# Fitting an antibody to the repressor rstR

The antibody Fv studied here covers a largely helical surface of the transcriptional repressor rstR from Pseudomonadota, where lysines and glutamates lie among uncharged polar residues. Every structure is computed, and every effect reflects a calculated assessment of the interface rather than a measurement.

Target sequence: MIKERIKELRSSRNLTQEDVANAMKIAKSTYIKYEKGTQSPQLETIEVMAKFYGVDISEFFDEKKPDLDLQLMSKLELINQLEKDEKESIILMIEGLIFRRQNINLSKRLA

Starting antibody: VH: QVQLQESGPGLVKPSETLSLTCTVSGGSLSNISYLWTWIRQSPGKGLEWIGHINSSGITNYNPSLKSRLTISIDTSKTQFSLKLSSVTAADTAIYYCVRIRLASGEAIWGQGTMVTVSS VL: DIQMTQSPSSLSASVGDRVTITCQASQDIENNLNWYQQKPGKAPKLLIYDADDLQTGVPSRFSGSGSGTDFTFTISSLQPEDIATYFCQHQTVTTSAFGGGTKVEIK

Computed backbone of the complex, before any changes:
């Protein structure tokens, strides 16, 4: 998750791993561990990366999704107006649909 | 799920323009993180990267082909395309369209289309 | 331009053998190196990305190593279904290049 965001921010700017490690004043081997996900950067380290890239720190925690439908976005805003039990029902429905999708995707990989 | 399919004429005359379209089903072309890529394969040269385009229209081309090459994207039709001008027999190959995302190691290939350059 | 030199161009081995293929980049490409498998009549299939990361669903007998200019692909125990041509590929947001390929056959 965060490892993919870290790599995407670097690669989209056509920077080398050495370029970013030098800018952060850390060893290249440590930076590579962040991209591989074998070591998690601390929040202070993420703040340094955010300043270097000129982005808000939230860019490291938001998973980029293809094309969120504008109609779907408007429905998300309406959900906040619902009662607690109604919101809980929607959350369970979303979780169930995500679980179903993951099972379909796993079946395709094993075929 | 996401599938890519190449289409276009299988035979092109020398000196003419090769034109191919890749149609994408089961997904959109709007994610900036994807490289919408053309790769070709011939017995003489093996696999050769032609170029790619992202959703913002930023292109990168193989320097050996750049002077003859145009790659375009149409997000509303979920298609991207290849035009290669002034073709010769050296351009005879199987042409693949490919969706690549560097951050996750994803590569989704079309099935390929044979293009022959012949009189 | 980055050129990828792959060796050997072909090899023949027995089932169960360890198979090693090498790829050399003309300049430092860090870990921006992928390995593909291609069977006759089919599109290439990505096996390894970023030099040593195994793609989801790929058997663990496949592995990669290296960084900089020298890269190695290994099949720890060759299986009959591994008959294919294997390619290394350099890939960044701006450029890509393939090695010449290695045809793997079973004795």
């Amino acid at each position: 998750m965060i490892k993919e965001r870290i790599k995407e921010l670097r690669s989209s700017r056509n920077l080398t791993q050495e370029d970013v490690a030098n800018a952060m004043k850390i060893a290249k081997s440590t930076y590579i561990k962040y991209e591989k996900g074998t070591q998690s950067p601390q929040l202070e380290t993420i703040e340094v990366m955010a300043k270097f890239y000129g982005v808000d720190i939230s860019e490291f925690f938001d998973e980029k999704k293809p094309d969120l439908d504008l109609q779907l976005m408007s429905k998300l805003e309406l959900i906040n107006q619902l009662e607690k039990d109604e919101k809980e029902s929607i959350i369970l429905m979303i979780e169930g649909l995500i679980f179903r999708r993951q099972n379909i995707n796993l079946s395709k990989r094993l075929a | 799920q996401v599938q890519l399919q190449e289409s276009g004429p299988g035979l092109v005359k020398p000196s003419e323009t090769l034109s191919l379209t890749c149609t994408v089903s089961g997904g959109s072309l709007s994610n900036i993180s994807y490289l919408w890529t053309w790769i070709r394969q011939s017995p003489g040269k093996g696999l050769e990267w032609i170029g790619h385009i992202n959703s913002s229209g930023i292109t990168n081309y193989n320097p050996s082909l750049k002077s003859r090459l145009t790659i375009s994207i149409d997000t509303s039709k979920t298609q991207f395309s290849l035009k290669l001008s002034s073709v010769t027999a050296a351009d005879t190959a199987i042409y693949y369209c490919v969706r690549i995302r560097l951050a996750s190691g994803e590569a989704i290939w079309g099935q390929g289309t044979m293009v022959t350059v012949s009189s | 331009d980055i050129q990828m030199t792959q060796s050997p161009s072909s090899l023949s081995a027995s089932v169960g053998d360890r198979v090693t293929i090498t790829c050399q980049a003309s300049q430092d490409i860090e870990n921006n190196l992928n390995w593909y498998q291609q069977k006759p009549g089919k599109a290439p299939k990505l096996l390894i990305y970023d030099a040593d990361d195994l793609q989801t669903g790929v058997p663990s007998r496949f592995s990669g190593s290296g960084s900089g200019t020298d890269f190695t692909f290994t099949i720890s125990s060759l299986q009959p279904e591994d008959i294919a041509t294997y390619f290394c590929q350099h890939q960044t947001v701006t450029t890509s290049a393939f090695g010449g390929g290695t045809k793997v056959e079973i004795k």

HC and LC mark the antibody's heavy and light chains, each numbered sequentially, and residues without a chain label belong to the target. Each candidate is made from the current lead, the best design so far.

## The binding loops around K7, E8 and K36

HC L102, in CDR-H3, hydrogen-bonds to K7 through its backbone. What does HC L102I do?

Result: The candidate is predicted to bind far more weakly, and no reliable pose emerges. Isoleucine branches closer to the backbone than leucine, which may disturb the loop shape behind that bond.

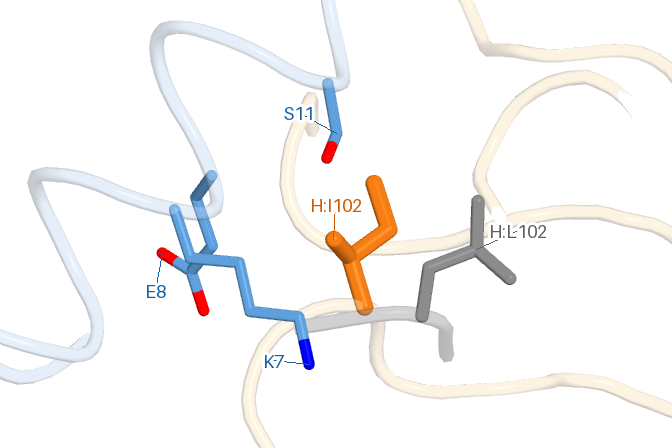
HC L102I beside K7, E8 and S11, with the old side chain gray, the new one orange and target residues blue. Dashes in these pictures mark polar contacts in a single prediction; only those that persist from model to model count as bonds in the text.

HC S30 in CDR-H1 grazes D67, and LC D52 in CDR-L2 forms a salt bridge with K36. How do HC S30N and LC D52E fare?

Result: The pair is predicted to impair binding severely, leaving the antibody's placement uncertain. The longer glutamate may misplace its charge, but either edit could be responsible.

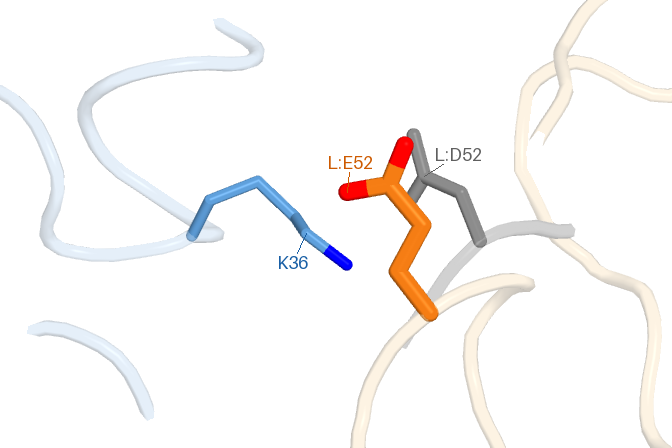
LC D52E beside K36.

HC S33 in CDR-H1 hydrogen-bonds to E8. In CDR-H3, HC R101 forms a salt bridge with E8 and HC S104 brushes E4. What follows from HC S33R, HC R101Y and HC S104A?

Result: This is a better predicted binder and becomes the current lead. In a shifted pose, HC R33 rests against E8 and hydrogen-bonds to the K64 backbone, despite lying near the positive R5. HC Y101 only skims E4 and E8, while HC A104 packs against E4. The new contacts may outweigh the lost salt bridge, though no edit can be credited alone.

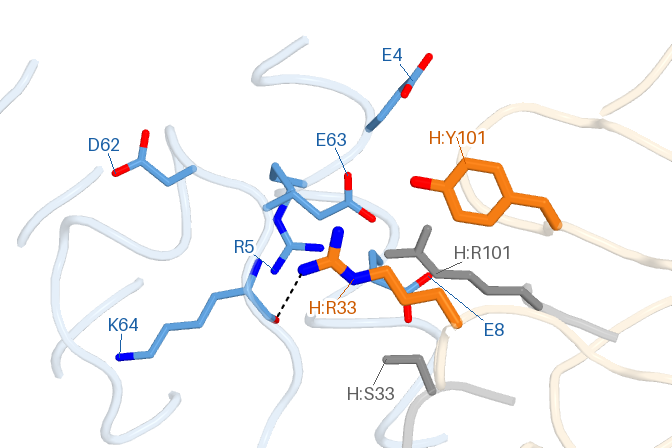
HC S33R and HC R101Y with E4, R5, E8 and K64.

## Contacts with K65, Q17 and Q71

HC N31 in CDR-H1 makes glancing contact with K65. Does HC N31E change anything?

Result: The edit is predicted to be tolerated, without gain, and is not kept. The glutamate finds no lasting partner, suggesting that this position contributes little. Elsewhere, HC Y101 gains a hydrogen bond to E8 while HC R33 stops packing there.

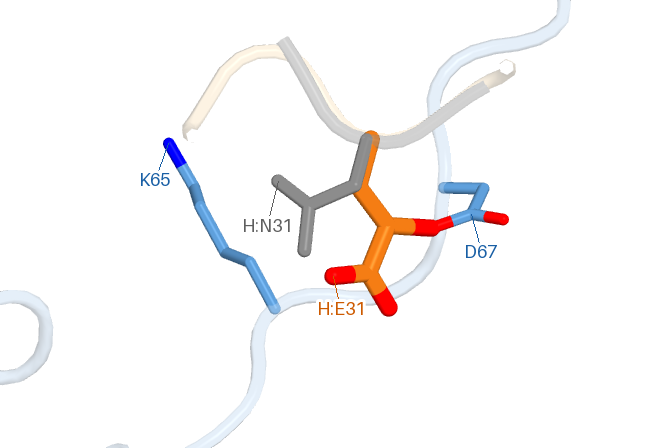
HC N31E with K65 and D67.

HC Y101 skims E4 and E8, LC N31 in CDR-L1 hydrogen-bonds to Q17, and LC V93 in CDR-L3 lies against S11, S12 and N14. What comes of HC Y101H, LC N31Y and LC V93L?

Result: The candidate is a much poorer predicted binder, with no dependable pose. The larger LC side chains may crowd the surface, but the three effects cannot be separated here.

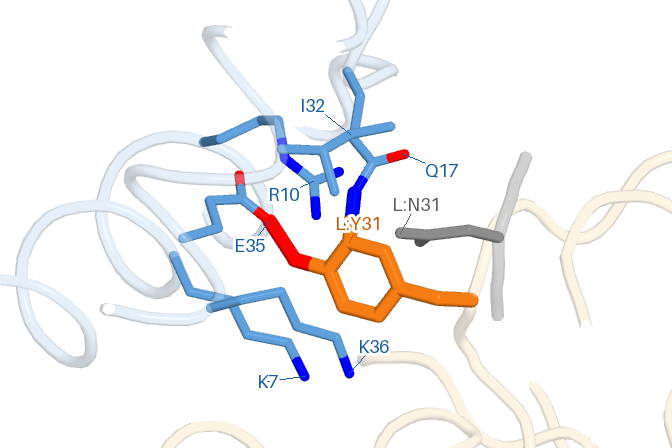
LC N31Y with nearby Q17, I32 and K36.

What if the Q17 partner alone is replaced, by LC N31L?

Result: Predicted binding is about unchanged, and the current lead stays. Leucine exchanges the Q17 bond for packing against I32, plausibly an even trade. HC Y101 gains a hydrogen bond to E8, while HC A103 and HC A104 lose their packing with E4.

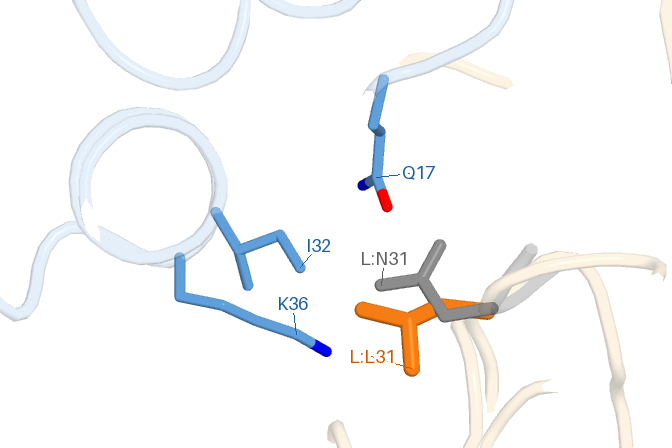
LC N31L with Q17, I32 and K36.

HC I58 in CDR-H2 sits against Q71, and LC T92 in CDR-L3 just reaches N14. What is the effect of HC I58L with LC T92Y?

Result: Together they are predicted to impair binding. Neither new side chain holds a steady target contact. HC R33 gains a salt bridge with E8, but the HC L102 bond to K7 and the HC A104 packing on E4 disappear, and these losses probably weigh more.

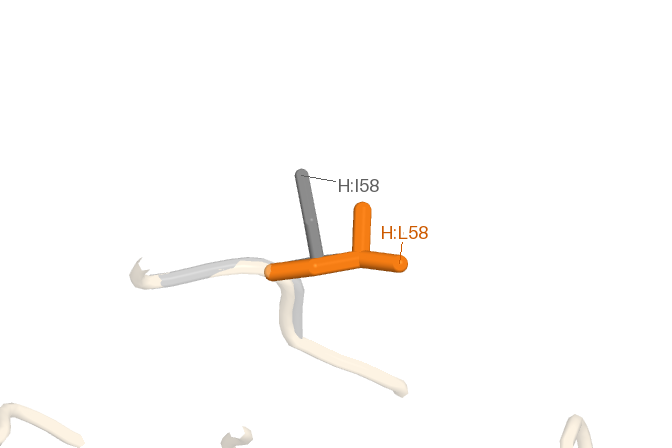
HC I58L, with no target residue near enough to draw.

## The charged patches at K28, E4 and K7

LC E30 in CDR-L1 packs against T16, Q17 and K28, hydrogen-bonds to the backbone of Q17 and E18, and forms a salt bridge with K28. HC Y101 lightly touches E4 and E8, as LC T92 does N14. How do HC Y101W, LC E30D and LC T92P perform?

Result: This candidate is predicted to bind more weakly. In a shifted pose, LC D30 keeps the salt bridge and packs against K28 and I32 but loses the backbone bonds, perhaps because aspartate is too short. HC W101 hydrogen-bonds to E8, and LC P92 has no stable contact. The HC gains contacts with S12 and N14 while losing packing on E4 and E8, so the cause may be shared.

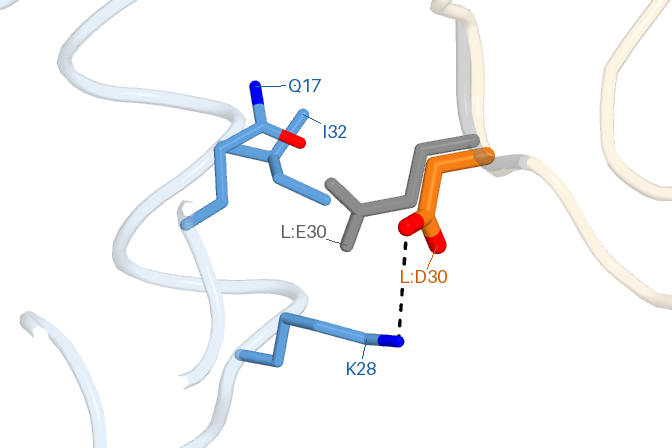
LC E30D with Q17, K28 and I32.

HC A103 nestles against E4 and E8, LC T92 grazes N14, and LC V93 covers S11, S12 and N14. What happens with HC A103E, LC T92F and LC V93Q?

Result: The set is predicted to be highly damaging and yields no trustworthy pose. Repulsion of the new glutamate by E4 and E8 is a plausible cause, though it is not tested alone.

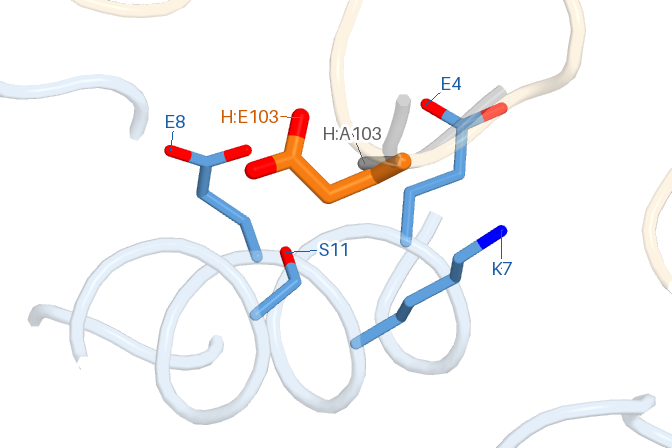
HC A103E with E4, K7, E8 and S11.

HC R33 contacts E8 and the K64 backbone, LC E30 engages T16 to E18 and K28, and LC T94 leans on N14. What do HC R33N, LC E30H and LC T94N bring?

Result: Much weaker binding is predicted, without a settled pose. Histidine lacks the negative charge that pairs with K28, which may explain part of the loss.

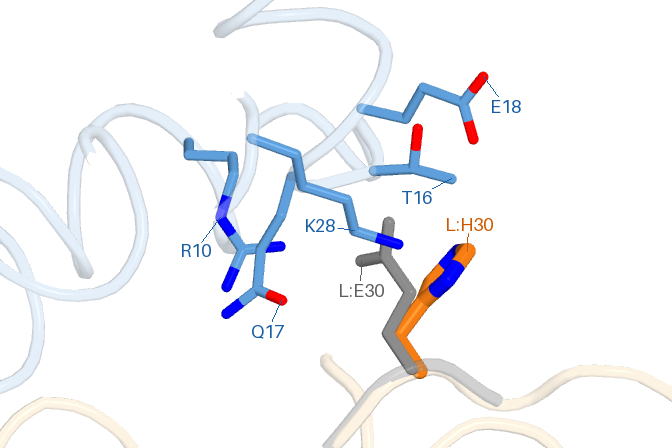
LC E30H with T16, Q17, E18 and K28.

LC D50 forms a salt bridge with K7 and bonds through its backbone to K36. HC L102 also bonds to K7, and HC R33 meets E8 and K64. How does a candidate with HC R33H, HC L102I and LC D50P compare?

Result: It is a far poorer predicted binder and cannot be placed reliably. HC L102I, already damaging alone in prediction, may suffice. Proline also removes the charge facing K7 and may distort CDR-L2.

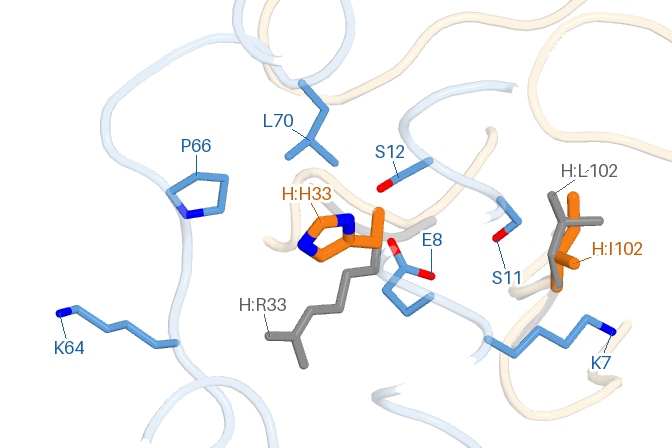
HC R33H and HC L102I with K7, E8, S11 and K64.

## The target loop at N14

LC V93 packs against S11, S12 and N14, and LC T94 against N14. What do LC V93N and LC T94S do?

Result: The pair is predicted to improve binding and enters the current lead. The pose shifts, with LC N93 still against S11 and now hydrogen-bonded to N14, which LC S94 only brushes. An amide probably suits this polar patch better than valine, although neither edit is isolated.

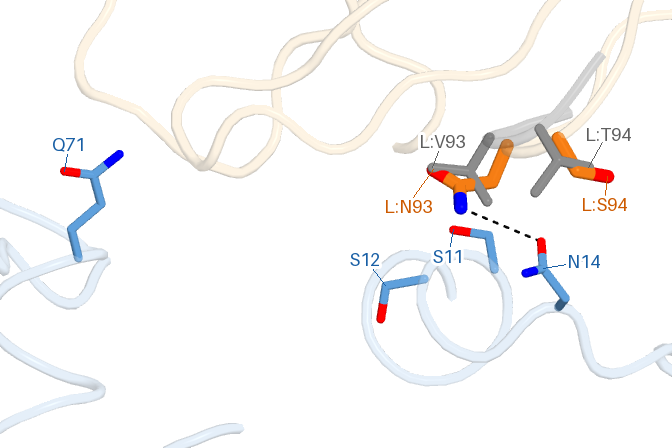
LC V93N and LC T94S with S11, S12 and N14.

HC N60 in CDR-H2 has no consistent target contact. What about HC N60Y?

Result: The candidate is predicted to bind more tightly and becomes the current lead. Tyrosine hydrogen-bonds to N14, apparently spanning a gap that asparagine cannot. LC N93 also gains a hydrogen bond to the S11 backbone.

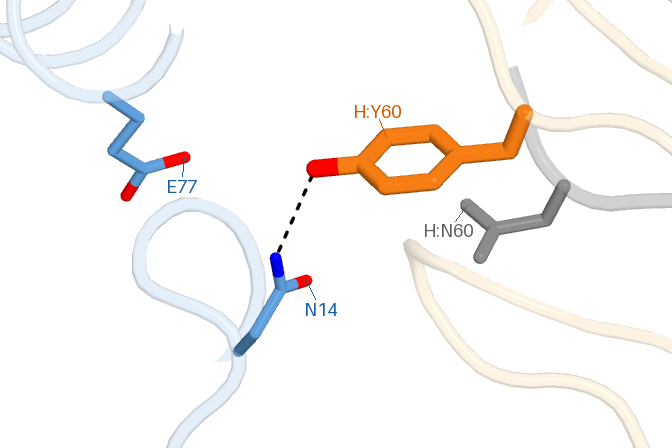
HC N60Y with N14 and E77.

## Packing against the helices

In the current lead, HC I58 lies against S74 and L78, and HC A103 against E4. What follows from HC I58K and HC A103L?

Result: These edits are predicted to impair binding greatly. The lysine finds no steady partner, while the leucine touches E4, K7 and E8. The pose shifts, breaking the HC Y60 bond to N14, the LC N93 bond to S11 and the HC A104 packing on E4. Leucine's bulk may displace the antibody, or lysine may give up useful hydrophobic packing.

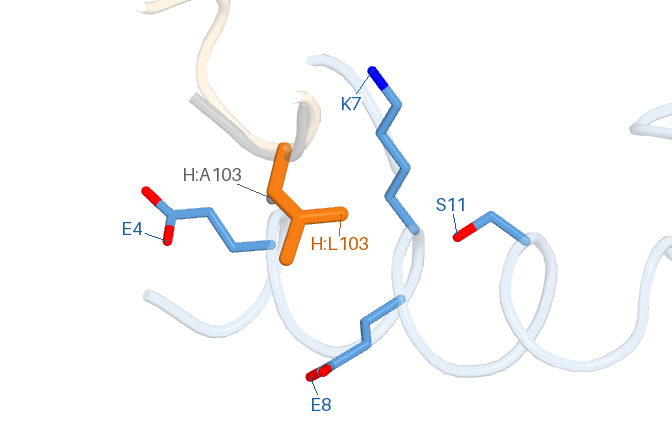
HC A103L with E4, K7, E8 and S11.

HC A103 rests on E4, while LC D50 pairs with K7 and bonds to K36. How do HC A103T and LC D50W fare?

Result: The combination is predicted to be very damaging. Threonine packs against K7 and E8. Tryptophan keeps the backbone bond to K36 and lies against K7, but cannot form a salt bridge. HC L102 loses its K7 bond, HC Y101 a hydrogen bond to E4, and HC A104 its E4 packing. Lost charge pairing and added bulk could both contribute.

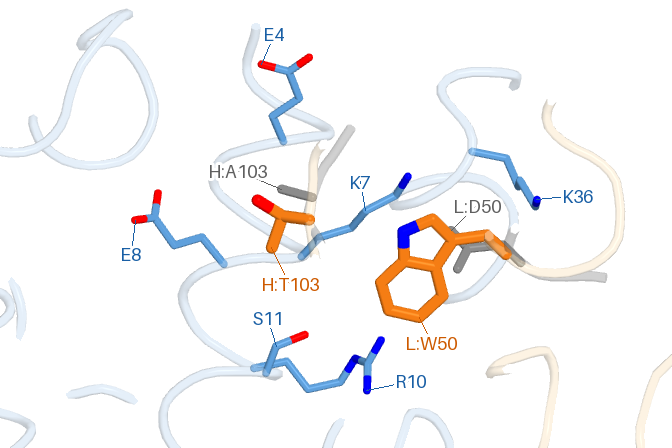
HC A103T and LC D50W with E4, K7, E8 and K36.

LC N31 still hydrogen-bonds to Q17. What does LC N31Y do by itself?

Result: The candidate is predicted to bind far more weakly. Tyrosine trades the Q17 bond for contact with I32, and packing is lost between LC D53 and K36 and between HC A104 and E4. Leucine makes the same trade harmlessly in an earlier lead, so the ring's size is a likelier cause than the missing bond.

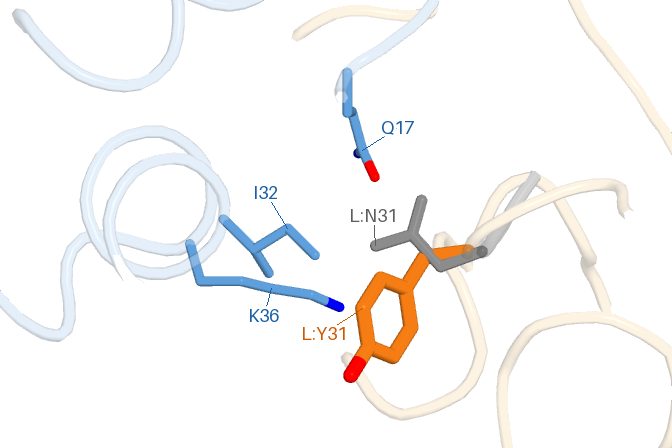
LC N31Y with Q17, I32 and K36.

## The whole interface

The best design carries HC S33R, HC N60Y, HC R101Y, HC S104A, LC V93N and LC T94S. It is a far better predicted binder than the start, with a confidently modelled interface.

Final antibody: VH: QVQLQESGPGLVKPSETLSLTCTVSGGSLSNIRYLWTWIRQSPGKGLEWIGHINSSGITYYNPSLKSRLTISIDTSKTQFSLKLSSVTAADTAIYYCVRIYLAAGEAIWGQGTMVTVSS VL: DIQMTQSPSSLSASVGDRVTITCQASQDIENNLNWYQQKPGKAPKLLIYDADDLQTGVPSRFSGSGSGTDFTFTISSLQPEDIATYFCQHQTNSTSAFGGGTKVEIK

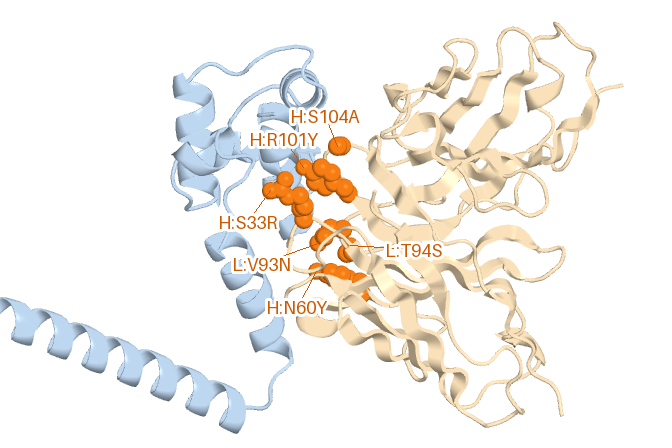
The final complex, with the target pale blue, the antibody pale orange and side chains that differ from the start as orange spheres.

The predictions favor acidic LC side chains opposite the target's lysines: LC E30 at K28, LC D50 at K7, and LC D52 and LC D53 at K36. At N14 they favor hydrogen-bonding partners with enough reach, namely HC Y60 and LC N93. Along the helix bearing E4 and K7, the preferred CDR-H3 combines hydrogen bonds from HC Y101 and the HC L102 backbone with small side chains at HC A103 and HC A104. Hydrophobic HC I58 covers S74 and L78.

The clearest things to avoid, each predicted from a single edit, are isoleucine at HC position 102 and tyrosine at LC position 31. Combined edits also argue, less directly, against bulk or negative charge at HC position 103 and against removing or resizing the acids at LC positions 30, 50 and 52.